A minibinder for a thioredoxin-like protein

The target was a thioredoxin-like fold domain-containing protein from Candidatus Altarchaeales, possibly a single domain of it: MVKLVLYTGTNCPKCPAAHGVVEEVANELGLVNGKDYVVKNIDDEEVMIEALQNQVASTPAIVINNEVAFIGDVPSKEELLKKLK

The starting binder had 64 residues: SNESESARRKRELVELYLQVAKQGYDQAEEMARKEGKSLEELTKSVDDILEVARKIILRILAND

The two are predicted to dock like this:
Amino acid sequence: MVKLVLYTGTNCPKCPAAHGVVEEVANELGLVNGKDYVVKNIDDEEVMIEALQNQVASTPAIVINNEVAFIGDVPSKEELLKKLK
Amino acid sequence: SNESESARRKRELVELYLQVAKQGYDQAEEMARKEGKSLEELTKSVDDILEVARKIILRILAND
């Protein structure tokens, strides 16, 4: 069971690329959006509070099993795969 | 106490904001130093998120 959260923001130039990498890895590993991973936007008040509780101070951010794995930049597919093994 | 509960929530929210802000700027400084990245760009990214967070928190504090 993988719990991956991608935090994005509307004013986030790198977020589309990060979303793309997450989708590529999810497709390769058979991860289901809404079940194994979710994409959340910090412009939503509840999401912003959640992100702060996870110590997310920049976007894009990828939190895996409640630990920040990548923040403020876009990981490569290989880097993200290594964190999910 | 009920008053203590409301005051505690507000204090905890402010403390969370300050903790994340400190972490964000500390991380930006470290990345700029160790990875040769622009401190100005990194701190602007943190500033932008904290501005949104601050507006949300102030609204919550005003309503409670």

The site centred on a target helix presenting the nonpolar Met48 and Leu52, beside Ile42 and a loop running from Gln55 to Thr59. The target also offered two acids, Glu45 and Asp73. The binder met this surface with Leu16, Val20 and Gln23 from its first helix, Lys37 from a loop, and Ser45, Ile49, Val52, Ala53, Ile56 and Arg59 from its second helix.

All structures and outcomes came from comparing computed models, and none was measured. Each round edited the best design so far, called the reference, and was judged against it.

1. The first round combined p.Gly24Leu and p.Ile56His, and predicted binding was far weaker. Binder Gly24 had grazed target Ala57, while Ile56 had rested against target Glu45 and Met48. The model could no longer place the binder reliably. Leucine may have crowded the loop, or histidine may have suited the methionine poorly.

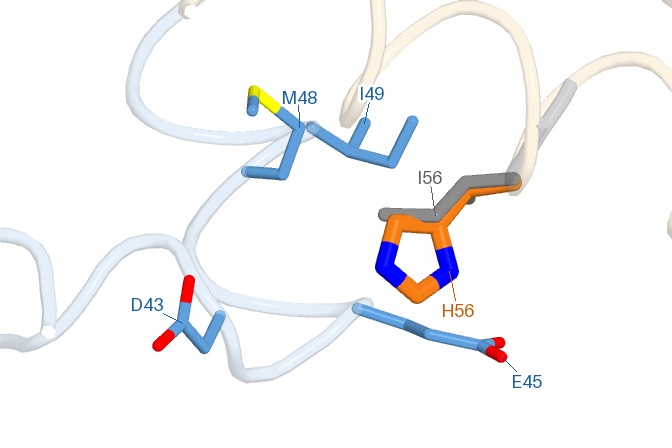
The p.Ile56His edit is overlaid on the reference pose near target Asp43, Glu45, Met48 and Ile49, with the old side chain gray, the new one orange and target residues blue. In every panel, a dashed line is a polar contact in that particular model; only those that persist from model to model count as bonds in the text.

2. With p.Leu16Ile, p.Gly24Met and p.Lys37His, the design was much less likely to bind, by the model. No dependable complex emerged. The edits put at risk Leu16's contact with target Leu52 and Gln53, the fit beside target Ala57, and Lys37's salt bridge to target Asp73. Their effects could not be separated.

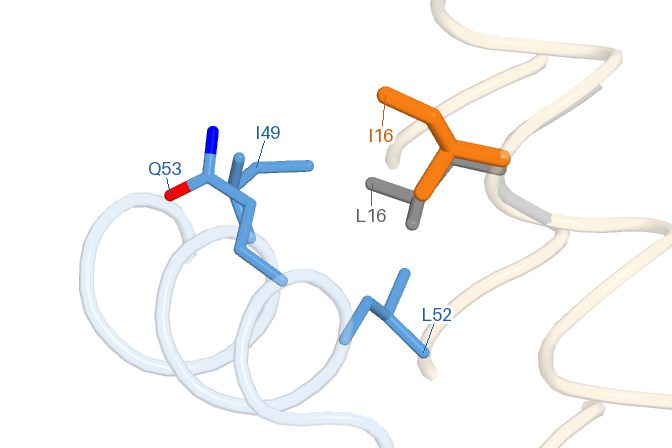
The p.Leu16Ile edit is overlaid on the reference pose beside target Ile49, Leu52 and Gln53.

3. The single edit p.Gln23Tyr was predicted to be harmless, and the reference stayed. Glutamine had lain against target Gln55 and hydrogen-bonded to its backbone. Tyrosine kept the contact without the bond, suggesting that this bond was dispensable.

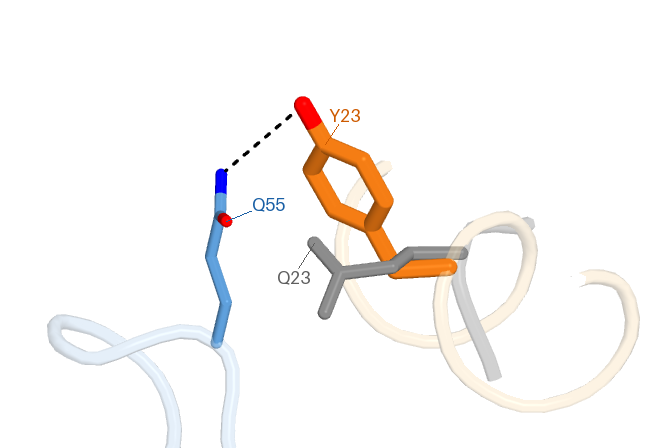
The p.Gln23Tyr edit is shown with target Gln55.

4. Next came p.Leu16Ile, p.Ala53Glu and p.Arg59Val, and the modelled interaction got far weaker. The binder's placement became uncertain. Ala53 had sat against target Met48 and Leu52, probably a costly place to bury a charge, and valine could not reproduce Arg59's salt bridge to target Glu45. Any of the three edits could have contributed.

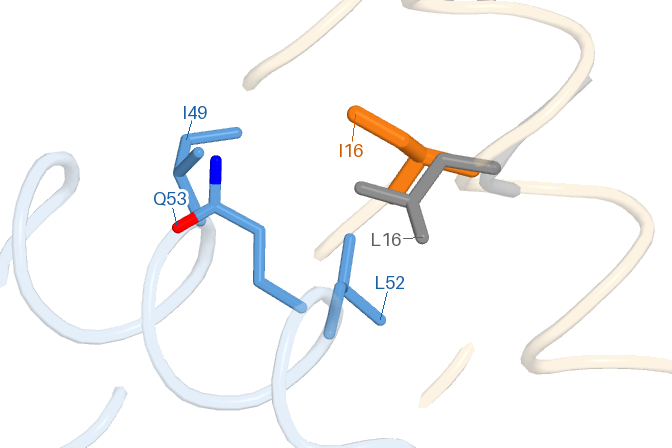
Target Ile49, Leu52 and Gln53 appear with p.Leu16Ile, superimposed on the reference pose.

5. Together, p.Ile49Trp, p.Val52Ile and p.Ala53Val left predicted binding about the same and were not kept. Tryptophan reached target Leu52 and Val56 but left Met48. Binder residue 52 shifted from target Met48 to Ile42, and Val53 kept alanine's partners. Binder Ile56 gained target Asp43, while Arg59 lost its salt bridge. This patch seemed to accept larger nonpolar groups by rearranging.

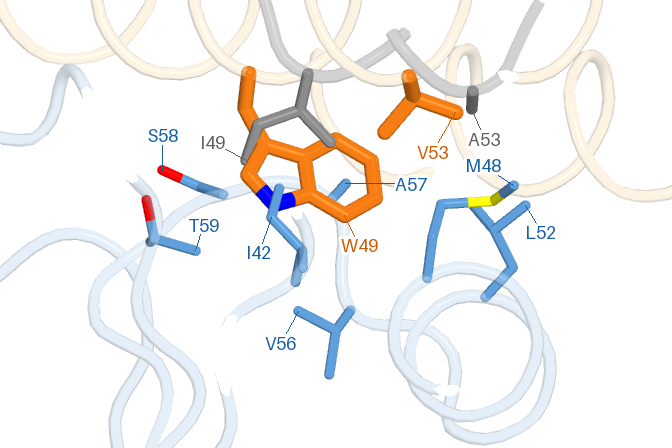
The edits p.Ile49Trp and p.Ala53Val are shown with target Ile42, Met48, Leu52 and Val56 through Thr59.

6. With p.Gln23Lys alone, predicted binding was stronger, and this variant became the reference. Lysine stayed against target Gln55 without the backbone hydrogen bond, and binder Leu13 picked up target Ile49. That added nonpolar contact may have helped, as may a positive charge facing an acidic target, although Lys23 formed no salt bridge.

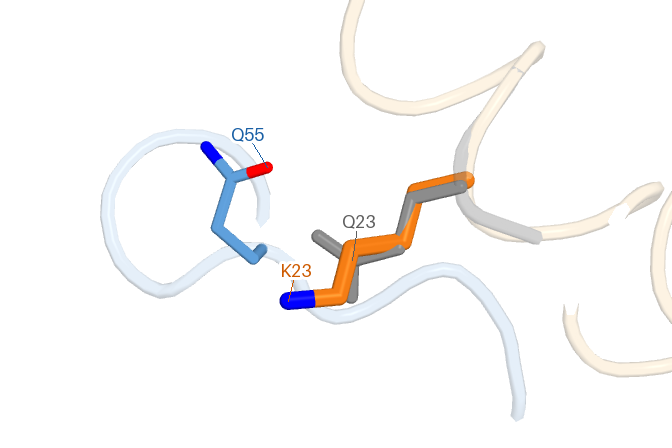
The p.Gln23Lys edit is drawn beside target Gln55.

7. The set p.Gln19His, p.Lys23Glu and p.Val46Leu was predicted to be very harmful. The model found no convincing arrangement. Binder Gln19 and Val46 had only brushed target Gln55 and Ala57, respectively. Reversing the charge at position 23 was a plausible cause, but so was extra bulk beside the target loop.

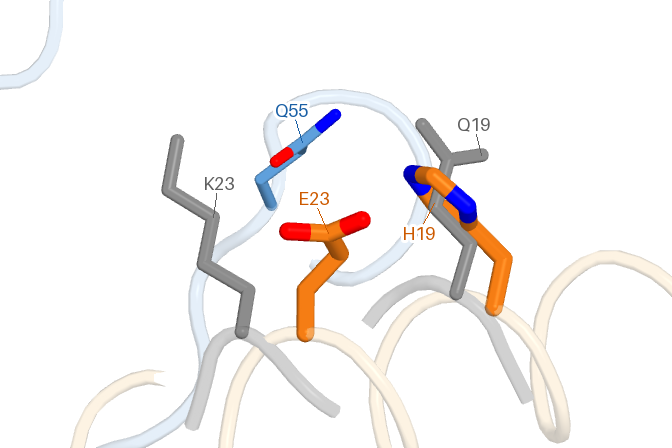
The edits p.Gln19His and p.Lys23Glu appear with target Gln55.

8. After p.Leu16Ile, p.Ile56Val and p.Arg59Leu, the modelled interaction got weaker. Binder Ile16 held target Leu52 but lost Gln53. Target Glu45 lost both its salt bridge and its contact with binder Ile60. New contacts, from binder Val56 to target Ile49 and from binder Ala53 to target Leu52, apparently did not compensate.

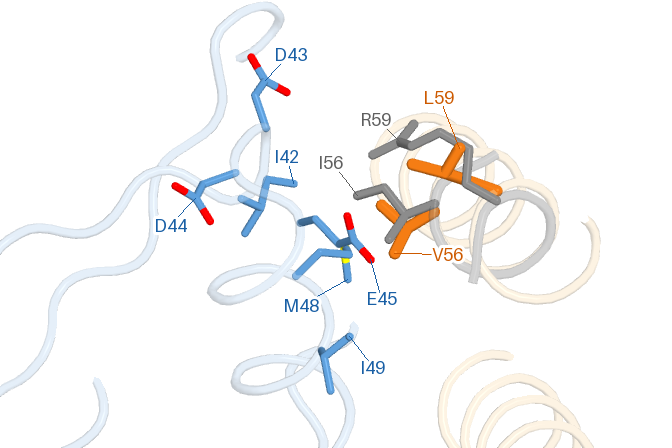
The edits p.Ile56Val and p.Arg59Leu are shown with target Ile42 through Glu45, Met48 and Ile49.

9. Pairing p.Lys23His with p.Ile56Lys made the design far less likely to bind, by the model. No binding position could be trusted. Lysine at 56 might have seemed a match for target Glu45, but isoleucine had also covered target Met48, which probably preferred a nonpolar neighbour. The simultaneous loss of Lys23 clouded that reading.

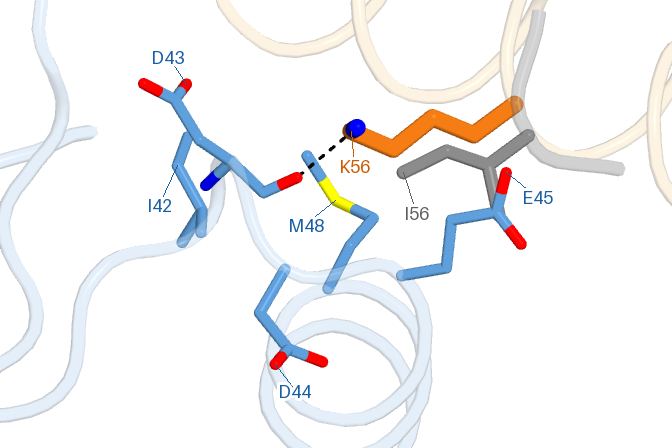
The p.Ile56Lys edit is drawn with target Ile42 through Glu45 and Met48.

10. The edits p.Leu16Asn, p.Lys23Ser and p.Asp48Asn were predicted to be harmless as a group, and the reference stood. Asn16 still met target Leu52, Ser23 largely withdrew from target Gln55, and residue 48 remained at the fringe of target Asn11. Binder Gln19, Ile49 and Ala53 gained target Gln55, Val56 and Leu52, respectively, perhaps offsetting the losses.

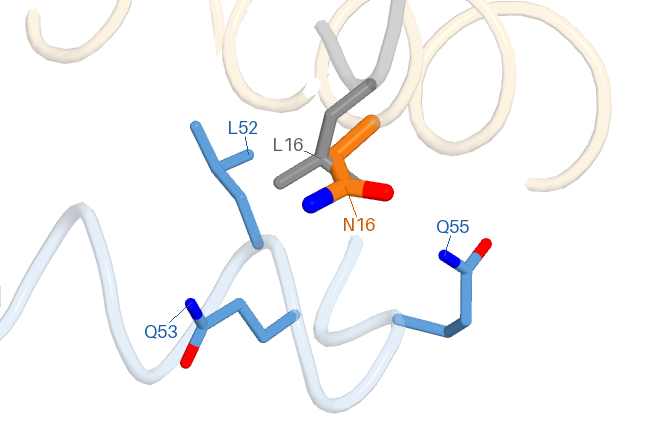
The p.Leu16Asn edit appears beside target Leu52, Gln53 and Gln55.

11. This round tested p.Ile60Thr alone, and predicted binding was far weaker. Ile60 had leaned on target Glu45, and with threonine the complex was no longer well defined. Glutamate has a hydrocarbon stem beneath its charge, which the smaller, more polar threonine may have covered poorly. Threonine also tends to favor helices less.

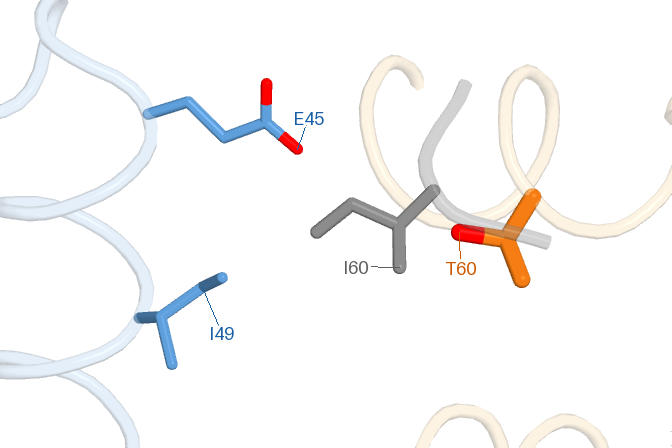
The p.Ile60Thr edit is shown with target Glu45 and Ile49.

12. With p.Ile49Val and p.Arg59Lys, the modelled interaction got far stronger, and both edits entered the reference. Val49 kept target Ile42 and Ala57 and added Ser58, while binder Asp48 gained a hydrogen bond to target Asn11. The salt bridge to target Glu45 disappeared, as did binder Leu13's contact. The shorter valine may have let the helix settle against the loop.

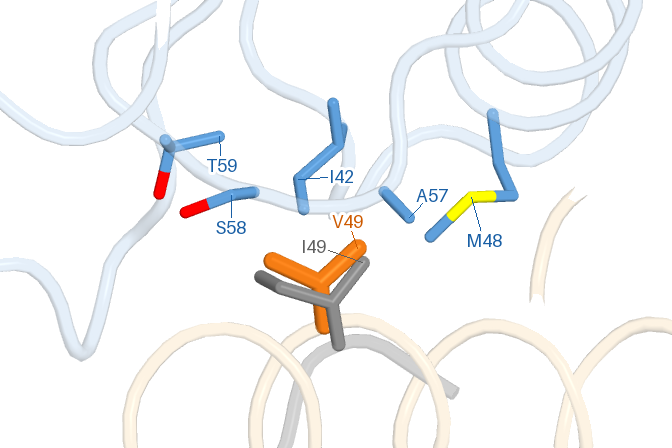
The p.Ile49Val edit is drawn among target Ile42, Met48, Ala57, Ser58 and Thr59.

13. The pair p.Leu16Tyr and p.Gln19His was predicted to be very harmful. Tyrosine retained target Gln53 but lost Leu52. This time binder His19 lay against target Gln55, Lys23 hydrogen-bonded to that same residue, and binder Ala53 reached target Leu52. The nonpolar contact from position 16 may have mattered more than these gains, though histidine could have shared the blame.

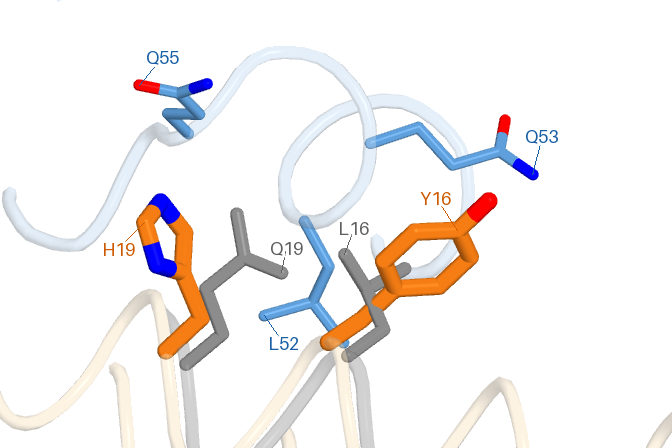
The edits p.Leu16Tyr and p.Gln19His appear with target Leu52, Gln53 and Gln55.

14. Combining p.Leu16Lys, p.Val20Leu and p.Lys44Met made predicted binding much weaker. The model could not settle on a complex. Binder Leu16 and Val20 had both covered target Leu52, so added charge and bulk may have disrupted that patch. Lys44 had only skimmed target Asn11, and its part remained unclear.

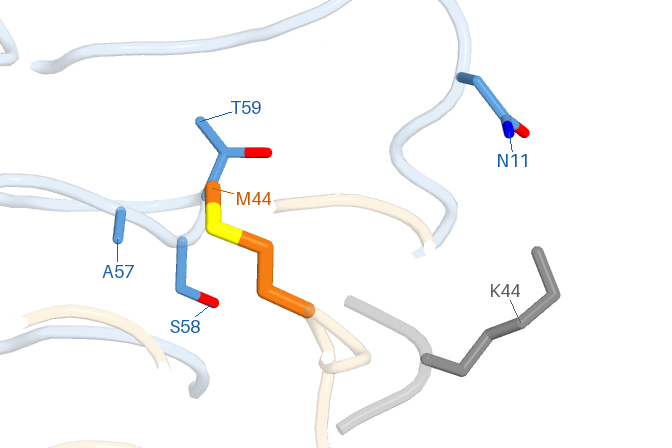
The p.Lys44Met edit is overlaid on the reference pose near target Asn11, Ala57, Ser58 and Thr59.

15. A variant carrying p.Lys37His, p.Lys44Leu and p.Asp48Leu was far less likely to bind, by the model. Its position on the target was unresolved. Histidine, being mostly neutral, was probably a poor substitute in the salt bridge to target Asp73, and a leucine side chain could not supply Asp48's hydrogen bond to target Asn11. Neither loss was tested alone.

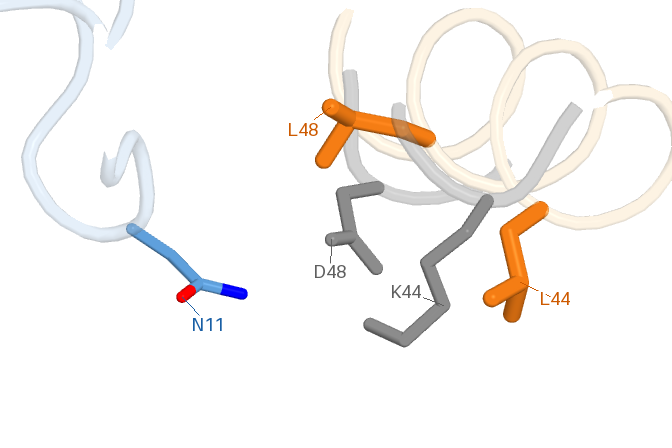
Target Asn11 is shown with p.Asp48Leu and p.Lys44Leu, superimposed on the reference pose.

16. The reversal p.Lys59Arg left the modelled interaction essentially unchanged, so Lys59 stayed. Arginine restored the salt bridge to target Glu45, which lysine had hardly reached. That bridge therefore seemed to add little, pointing to valine at 49 as the source of the gain in round 12.

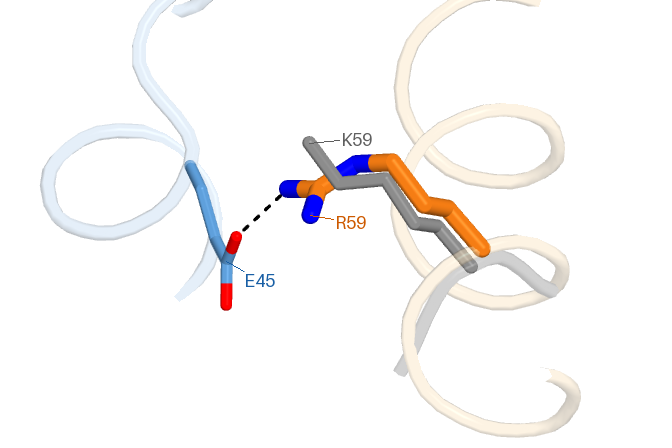
The p.Lys59Arg edit is drawn beside target Glu45.

17. Together, p.Val49Phe, p.Ala53Gly and p.Asn63Gln were predicted to be helpful, and all were carried forward. Phenylalanine kept valine's partners and added target Met48, Ala51, Leu52, Val56 and Thr59. Gly53 drew back from target Met48, possibly making room for the ring, and Gln63 had no lasting target contact. Binder Tyr17 gained target Leu52, and Val52 gained target Ile42. The broader packing seemed to outweigh lost hydrogen bonds to target Ser58 and Asn11.

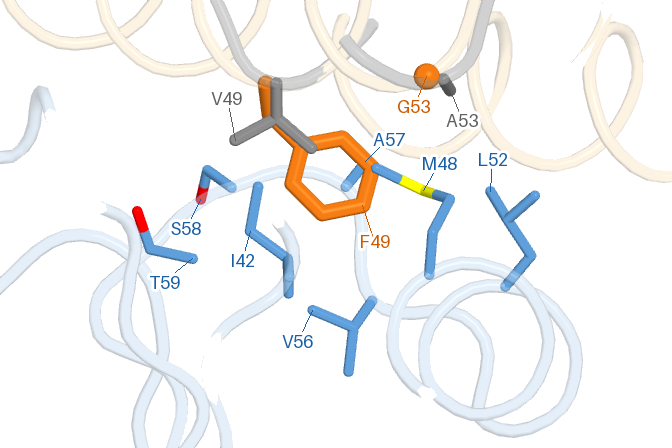
The edits p.Val49Phe and p.Ala53Gly are shown with target Ile42, Met48, Leu52 and Val56 through Thr59.

18. With p.Phe49Asn and p.Gly53Leu, predicted binding was far weaker. No credible complex remained. A small polar amide probably could not replace a ring spanning the target's helix and loop, and leucine may have crowded target Met48, where glycine had made only glancing contact.

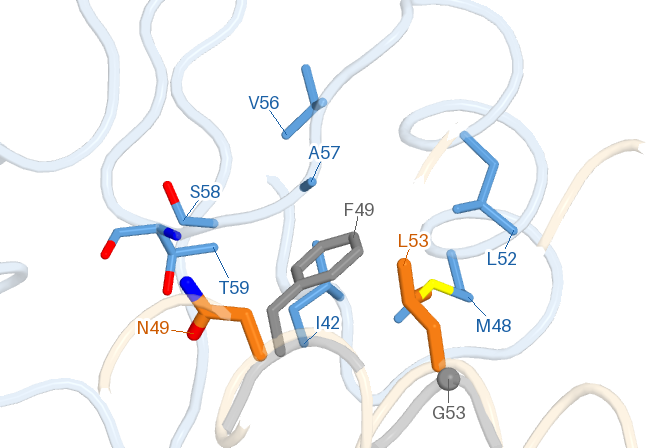
The edits p.Phe49Asn and p.Gly53Leu are overlaid on the reference pose with target Ile42, Met48, Leu52 and Val56 through Thr59.

The best design overall came from round 17, with predicted binding far stronger than at the start. It carried p.Gln23Lys, p.Ile49Phe, p.Ala53Gly, p.Arg59Lys and p.Asn63Gln: SNESESARRKRELVELYLQVAKKGYDQAEEMARKEGKSLEELTKSVDDFLEVGRKIILKILAQD

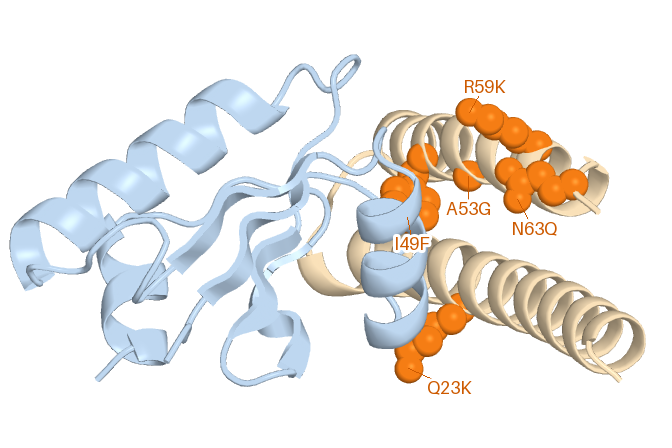
The final complex is shown with the target pale blue, the binder pale orange and side chains that differ from the start as orange spheres.

What, then, did this target want? The predictions favored a nonpolar residue at binder position 49, between target Ile42, the Met48 and Leu52 face, and the adjoining loop. Size alone was no guide: valine appeared to beat isoleucine, the tryptophan variant broke even, and the best design paired phenylalanine with Gly53. Position 53 accepted glycine, alanine or valine, whereas glutamate and leucine appeared only in combinations with much weaker predicted binding.

Around that centre, the predictions favored keeping binder Val52, Ile56 and Ile60 along the target stretch from Ile42 to Met48, with the clearest evidence for Ile60. On the first helix, Leu16, Tyr17 and Val20 covered target Leu52, although asparagine at 16 was tolerated in one combination. Lysine was preferred at 23, beside target Gln55. The best design also had Lys37 paired with target Asp73 and Ser45 bonded to the backbone of target Thr59, while a salt bridge from position 59 appeared optional.

The predictions argued against threonine at 60. More tentatively, because those edits came in groups, they also disfavored polar side chains at 49 or 56, bulk at 24, an acid at 23, tyrosine or lysine at 16, and histidine at 37.